# Shaping a minibinder against a Sphingomonas copper(I)-binding protein

Target, a copper(I)-binding protein from Sphingomonas: MMKRLVPLALLLVAACSGRSGLDVVSVEDAWVRLPAIAGRPGAGYFTLTGGKAPTRLVAVESTSAARIELHESMGAGGMAGMSGMRPLTQVNVPPGAPVPFRPGGNHAMIFGIKPEVQPGGRMPLSFRFADGSRVEAEAQVIGAGDPAP

Starting binder, 89 residues: EEEEDWEDYYFSSTADKEYVVPIIDFILDMLNNGILPESIPGVEQIEESEVPFTDTDKFKGAEANFKLEEVSEDGDKIYLKVRRRKKKQ

Here is the predicted structure of the unmutated complex.
Amino acid sequence: MMKRLVPLALLLVAACSGRSGLDVVSVEDAWVRLPAIAGRPGAGYFTLTGGKAPTRLVAVESTSAARIELHESMGAGGMAGMSGMRPLTQVNVPPGAPVPFRPGGNHAMIFGIKPEVQPGGRMPLSFRFADGSRVEAEAQVIGAGDPAP
Amino acid sequence: EEEEDWEDYYFSSTADKEYVVPIIDFILDMLNNGILPESIPGVEQIEESEVPFTDTDKFKGAEANFKLEEVSEDGDKIYLKVRRRKKKQ
């Protein structure tokens, strides 16, 4: 008489459950460069990855900073150079696609960074979306002269 | 231990001082992508003798191919020293 096969079927069911209900944006690779000159803003970078539905990032906030603005940058081919940095009031986040904030591209300008934020530490960032949802991330903090992560 | 394995670049910019950190990151990104120092838009490459590094912020950073070493202000300009490590690999 051969053994029963019932146990294997249960494993397949468990593998399919538990994840189909998540429809949220994720934030990865968050980091902040501290100001080069005391009293000036720092810069923040991260990658958003859309969930099931399109959404918009409308704000980034931190308990360790007074204000955060999102800015567009010209990148390598721009003629405007530094004058080509424009504010962004919202950022479209398509389903399933990465939206990078990286050097030479989009970035966050971070005003009023508190003194307890130090190189090698972390800075909490709260990402607010148009649907009212929030995503929290801990940004790696680097000093003004440090290499990008 | 050889200091000759470093290449120094000096830049000046009449940028709004709020944008210093994004400017640093932009310059480092352009250099990491192989853009020549004299071709970086929005900044002027200058000679070391033109830099007023008498009251400057100097930085100690981790090992890297490119790093910001010094920054200073004079009038409406900012001045930057960026150091490149030459890798022979």

The target's site combines strands bearing Arg33, Ala43, Tyr45 and Met109 with loops around Arg40, Met82, Gly104 and Gly145. The binder meets it with helix 1, strand 2 and nearby loops. Structures and outcomes here are computed, so every effect on binding is a model's informed guess rather than a measurement.

Each candidate adds binder mutations to the reference, the best design up to that point, and is compared with it.

## Helix 1 and its surroundings

What happens with I23Y in helix 1 and K67E in strand 2? The candidate underperforms in silico. Neither original residue holds a steady target contact. Tyr23 only grazes target Met85, Glu67 makes no lasting contact, and binder Ala64 loses target Pro147.

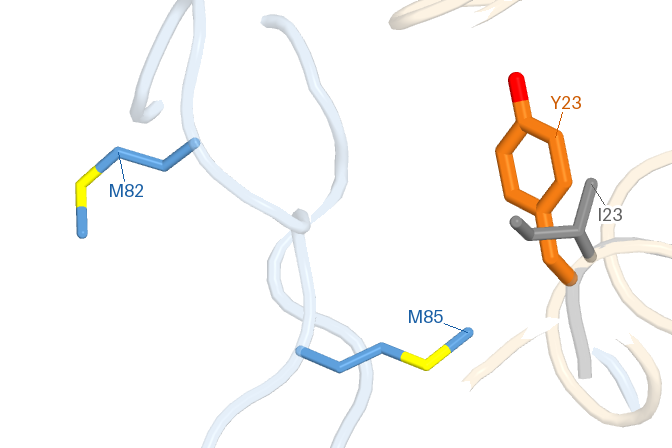
I23Y near target Met82 and Met85, with the old side chain gray, the new one orange and target residues blue. Only one of the repeated predictions is pictured each time, with dashes for its possible hydrogen bonds; only those that persist from model to model count as bonds in the text.

How do V21L and F26L, both in helix 1, fare? They are expected to hurt. In the reference, Val21 lies against target Arg33, Pro35, Gly42 and Ala43, and Phe26 against Gly104. The candidate has no reliable placement, so crowding by the longer Leu21 is only a possibility.

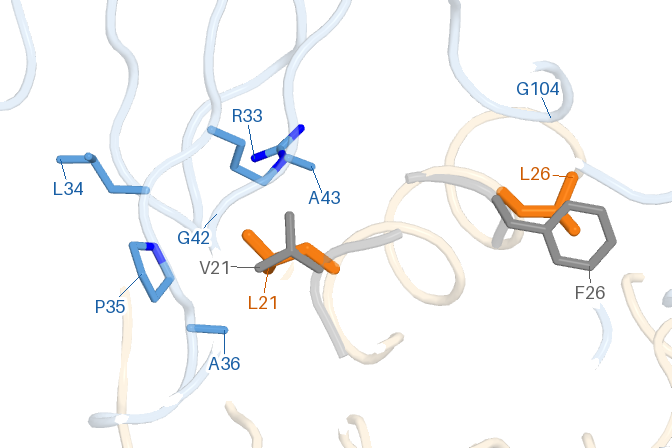
V21L and F26L with target Arg33, Pro35, Gly42, Ala43 and Gly104.

What about V21I with E73R in strand 2? This pair underperforms badly in silico, and its docking is uncertain. Isoleucine adds bulk beside target Gly42 and Ala43, while Arg73 puts a positive charge where Glu73 forms a salt bridge with target Arg40. Either could be responsible.

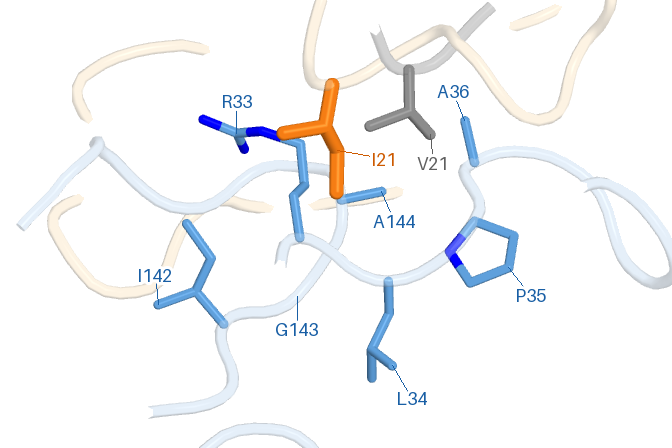
V21I laid onto the reference pose, near target Arg33, Pro35 and Ala36.

What follows from D29P in helix 1 and L68K in strand 2? They are expected to hurt greatly. Asp29 rests on target Pro103, and Leu68 brushes Ala144 and Gly145. With no dependable pose to inspect, a helix disrupted by proline and an ill-placed lysine charge both remain plausible.

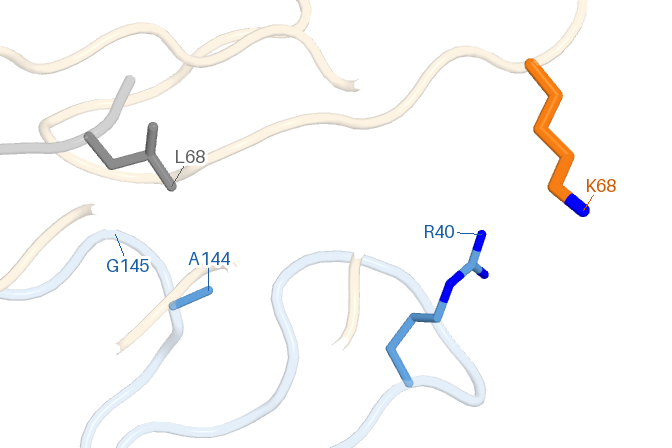
L68K laid onto the reference pose, near target Arg40, Ala144 and Gly145.

## The binder's loops and strand 2

What does G42V do in a binder loop? It underperforms in silico. Binder Gly42 has no steady target contact, yet replacing it leaves the docking uncertain. Contacts do not explain this; the loop may need glycine's backbone freedom.

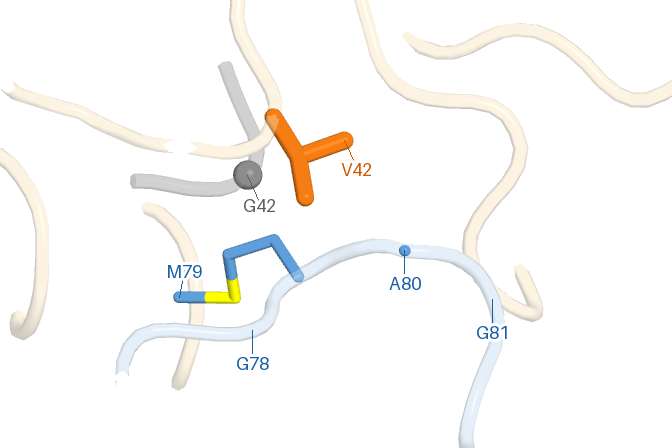
Binder G42V near target Met79 and Ala80.

How does F59L, in another loop, compare? It is expected to help and becomes the reference. Leucine keeps phenylalanine's packing on target Ala36, Ala144 and Gly145, and binder Ala62 gains a backbone hydrogen bond to target Asp146. The smaller hydrophobic side chain may let the loop settle better against this shallow patch.

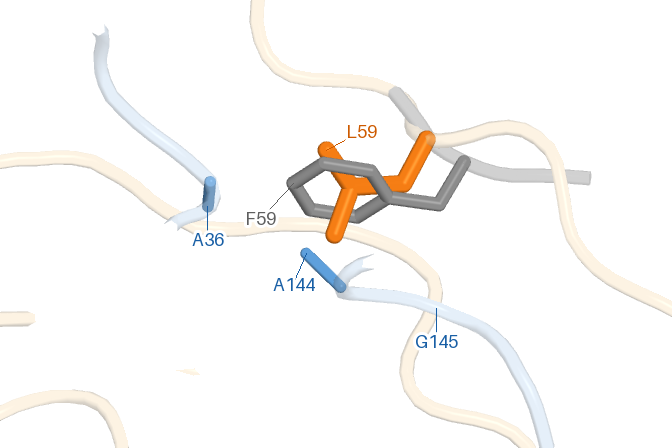
F59L with target Ala36, Ala144 and Gly145.

What comes of F26I with L68R? The pair is expected to hurt. Phe26 now touches target Met74 and Gly104, whereas Ile26 keeps only Gly104. Arg68 trades leucine's light touch on target Ala144 and Gly145 for a position near Arg40, whose like charge probably repels it. The binder shifts, losing contacts with target Pro103, Asp146 and Pro147.

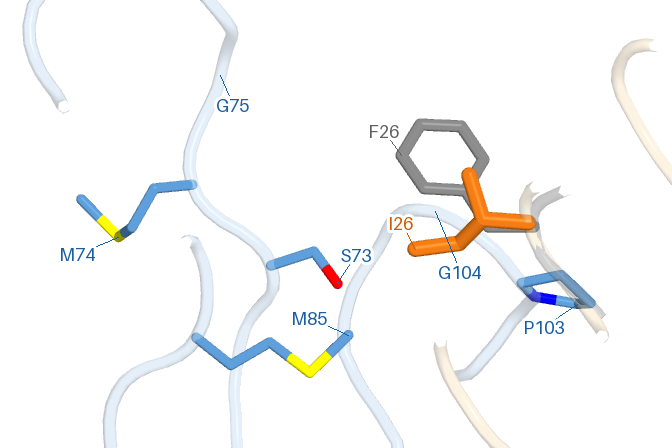
F26I with target Met74, Pro103 and Gly104.

## Where helix 1 begins

What is the effect of E18D, just before the helix, with V21A? The candidate outperforms in silico, and both mutations carry forward. Glu18 packs on target Pro41 and Phe111; the shorter Asp18 keeps Pro41 and forms a salt bridge with Arg40. Ala21 retains target Gly42 and Ala43 while releasing Arg33 and Pro35, and binder Ile24 picks up Arg33. Charge pairing, a closer fit or both could explain the gain.

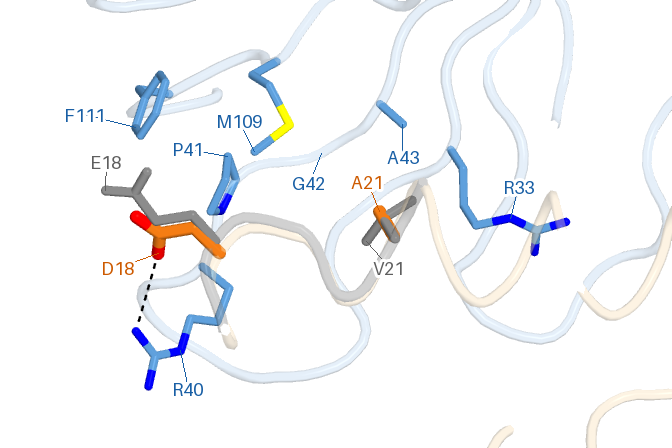
E18D and V21A with target Arg33, Arg40, Pro41, Gly42 and Ala43.

How do D18N and D29F compare with that reference? They are expected to hurt. Neutral Asn18 adds packing on target Met109 and Phe111 but gives up the Arg40 salt bridge. Phe29 touches target Pro103, just as aspartate does. The lost charge pair is a likely cause, though not an isolated one.

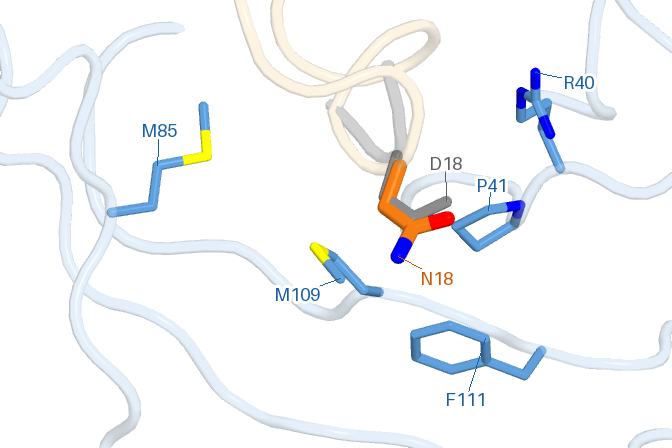
D18N with target Arg40, Pro41, Met109 and Phe111.

What does P22L do early in the helix? It underperforms severely in silico. Pro22 rests on target His107, and leucine also reaches Ala43, Met85 and Met109. However, binder Tyr19 loses its hydrogen bond to target Met85, Ala21 loses Ala43, and Phe26 loses Met74. Leucine seems to make its contacts at its neighbors' expense.

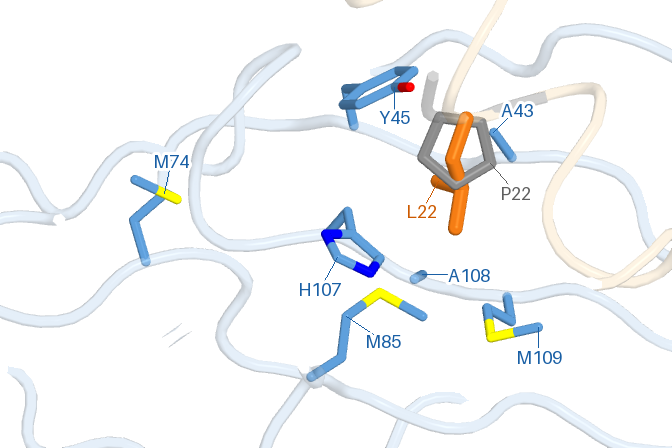
P22L with target Ala43, Met85, His107 and Met109.

And P22G together with L68A? They are expected to hurt a great deal, and no trustworthy pose emerges. They trim the side chains that touch target His107 and Gly145, respectively. Together with the leucine result, this suggests that proline's compact, rigid ring suits position 22, although L68A may contribute here.

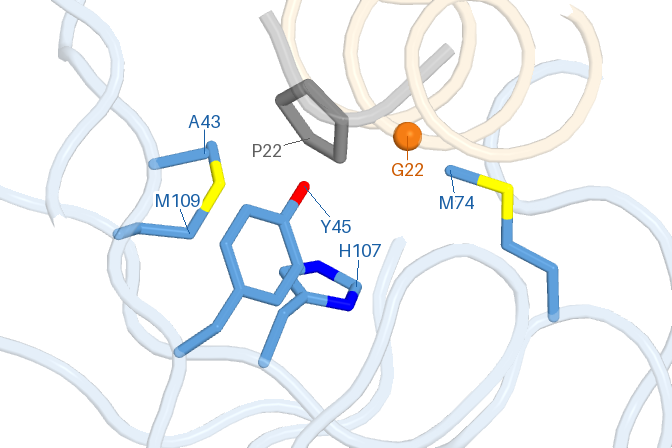
P22G laid onto the reference pose, near target Ala43, His107 and Met109.

## Loops flanking the helix

How does the loop mutation G61L fare? The candidate underperforms by a wide margin in silico. Gly61 skims target Gly145 and Asp146. Leucine packs on Gly145, but binder Leu59 loses that contact and Tyr19 loses its hydrogen bond to target Met85. There may be too little room for a bulky side chain.

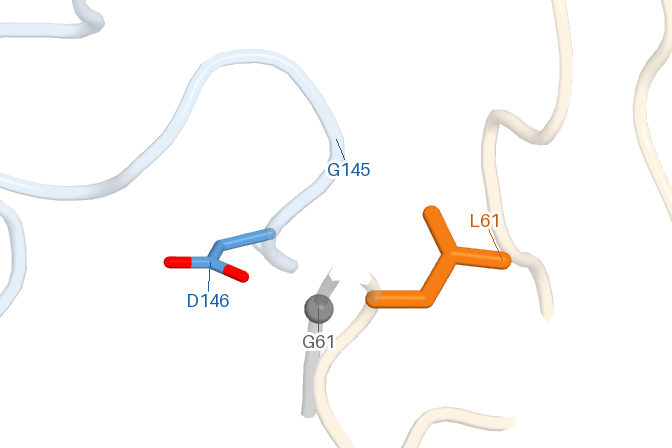
G61L with target Gly145 and Asp146.

What happens with Y19S, just before the helix? It is expected to hurt. Tyr19 packs on target Met85 and Met109 and hydrogen-bonds to the Met85 backbone; serine keeps only the Met85 packing. Binder Lys17 gains a backbone hydrogen bond to target Arg40, but Asp18 loses its salt bridge there and Glu73 leaves Ile37. Tyrosine's reach appears to steady this whole edge.

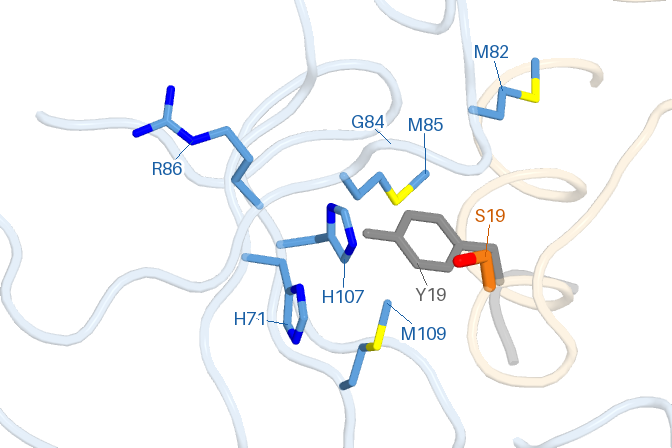
Y19S with target His71, Met85 and Met109.

## The helix face and neighboring contacts

What results from F26Y with the loop mutation A62P? The pair outperforms in silico and forms the new reference. Tyr26 keeps target Gly104 and exchanges Met74 for Met82. Pro62 packs on target Asp146 and Pro147, though alanine's backbone hydrogen bond to Asp146 is gone. Aromatic packing on methionine and a stiffer loop could each contribute.

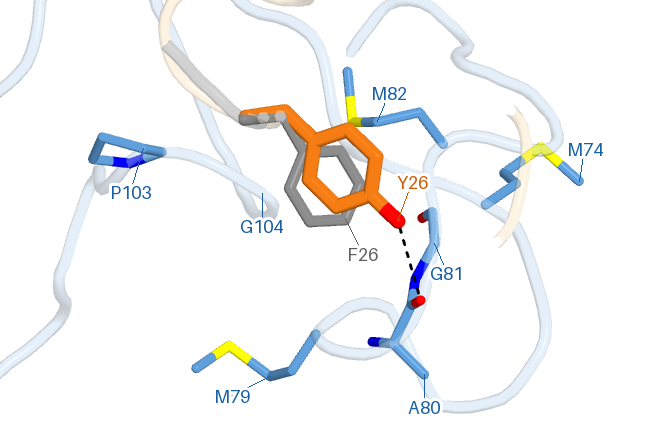
F26Y with target Met74, Met82 and Gly104.

How do D18E and Y26I perform? They are expected to hurt substantially. Glu18 keeps target Pro41 but misses the Arg40 salt bridge, suggesting that length matters as well as charge. Ile26 keeps target Gly104 but loses Met82. Binder Leu59 and Pro62 also slip from target Gly145 and Pro147, respectively.

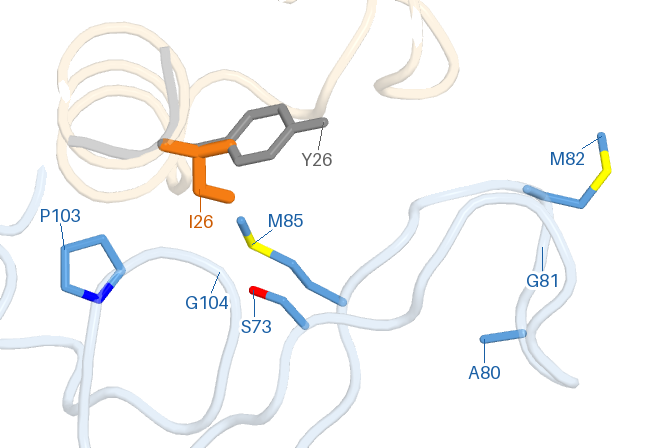
Y26I with target Met82, Pro103 and Gly104.

What about D25H in the middle of the helix? It underperforms in silico. Asp25 forms a salt bridge with target Arg33 and a hydrogen bond with Tyr45. Histidine still packs on Trp31, Tyr45 and Pro103 but makes neither polar interaction. Nearby packing reshuffles, apparently without making up for the missing carboxylate.

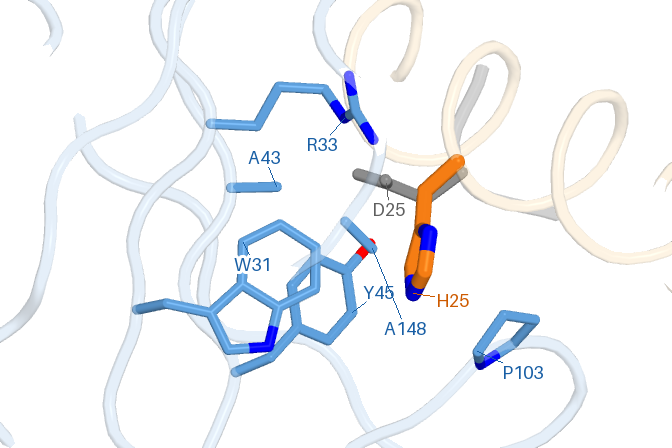
D25H with target Trp31, Arg33, Tyr45 and Pro103.

What do K17Q, before the helix, and E73D do? They make no appreciable difference in silico, so the reference stays. Gln17 packs on target Arg40 as lysine does, and Asp73 preserves both the Ile37 packing and the Arg40 salt bridge.

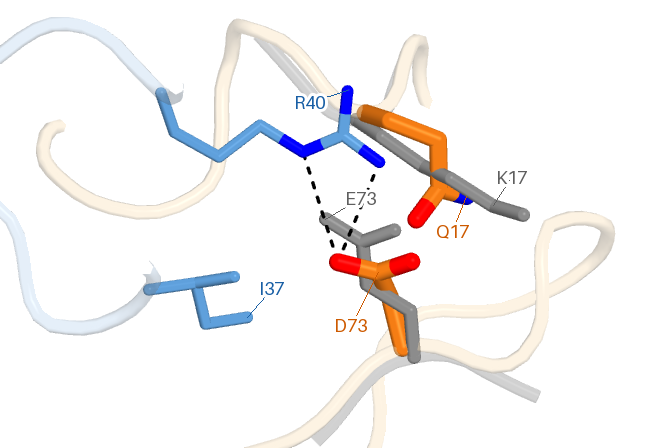
K17Q and E73D with target Ile37 and Arg40.

## What the target wants

The best design carries E18D, V21A, F26Y, F59L and A62P. It far outperforms the starting binder in silico, with a confidently predicted interface.

Its sequence: EEEEDWEDYYFSSTADKDYVAPIIDYILDMLNNGILPESIPGVEQIEESEVPFTDTDKLKGPEANFKLEEVSEDGDKIYLKVRRRKKKQ

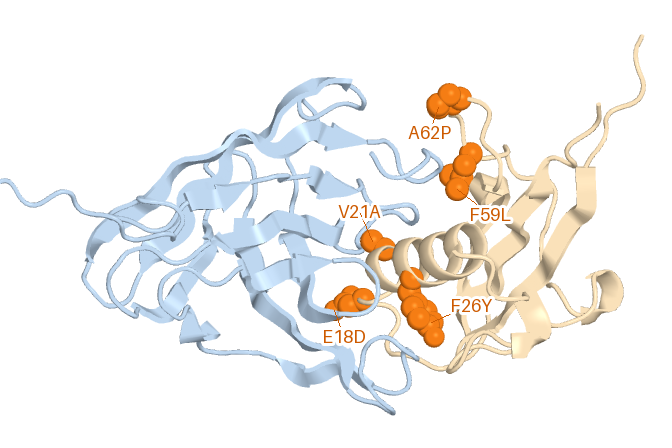
The final complex, with the target pale blue, the binder pale orange and side chains that differ from the start as orange spheres.

The predictions favor acidic binder residues facing the target's arginines: Asp25 for Arg33 and Tyr45, and Asp18 plus either acid at position 73 for Arg40. They favor tyrosines against its methionines, with Tyr19 on Met85 and Met109, and Tyr26 on Met82.

Close approaches appear to suit compact binder residues: Ala21 against target Gly42 and Ala43, and Pro22 against His107. Along the target's Ala144 to Pro147 loop, the favored binder arrangement is Leu59, Gly61 and Pro62.

The predictions argue against leucine at binder positions 22 or 61, valine at 42, serine at 19 and histidine at 25. More tentatively, since these were tried only in pairs, they disfavor extra bulk at 21, aliphatic residues at 26, proline at 29 and positive charge at 68 or 73.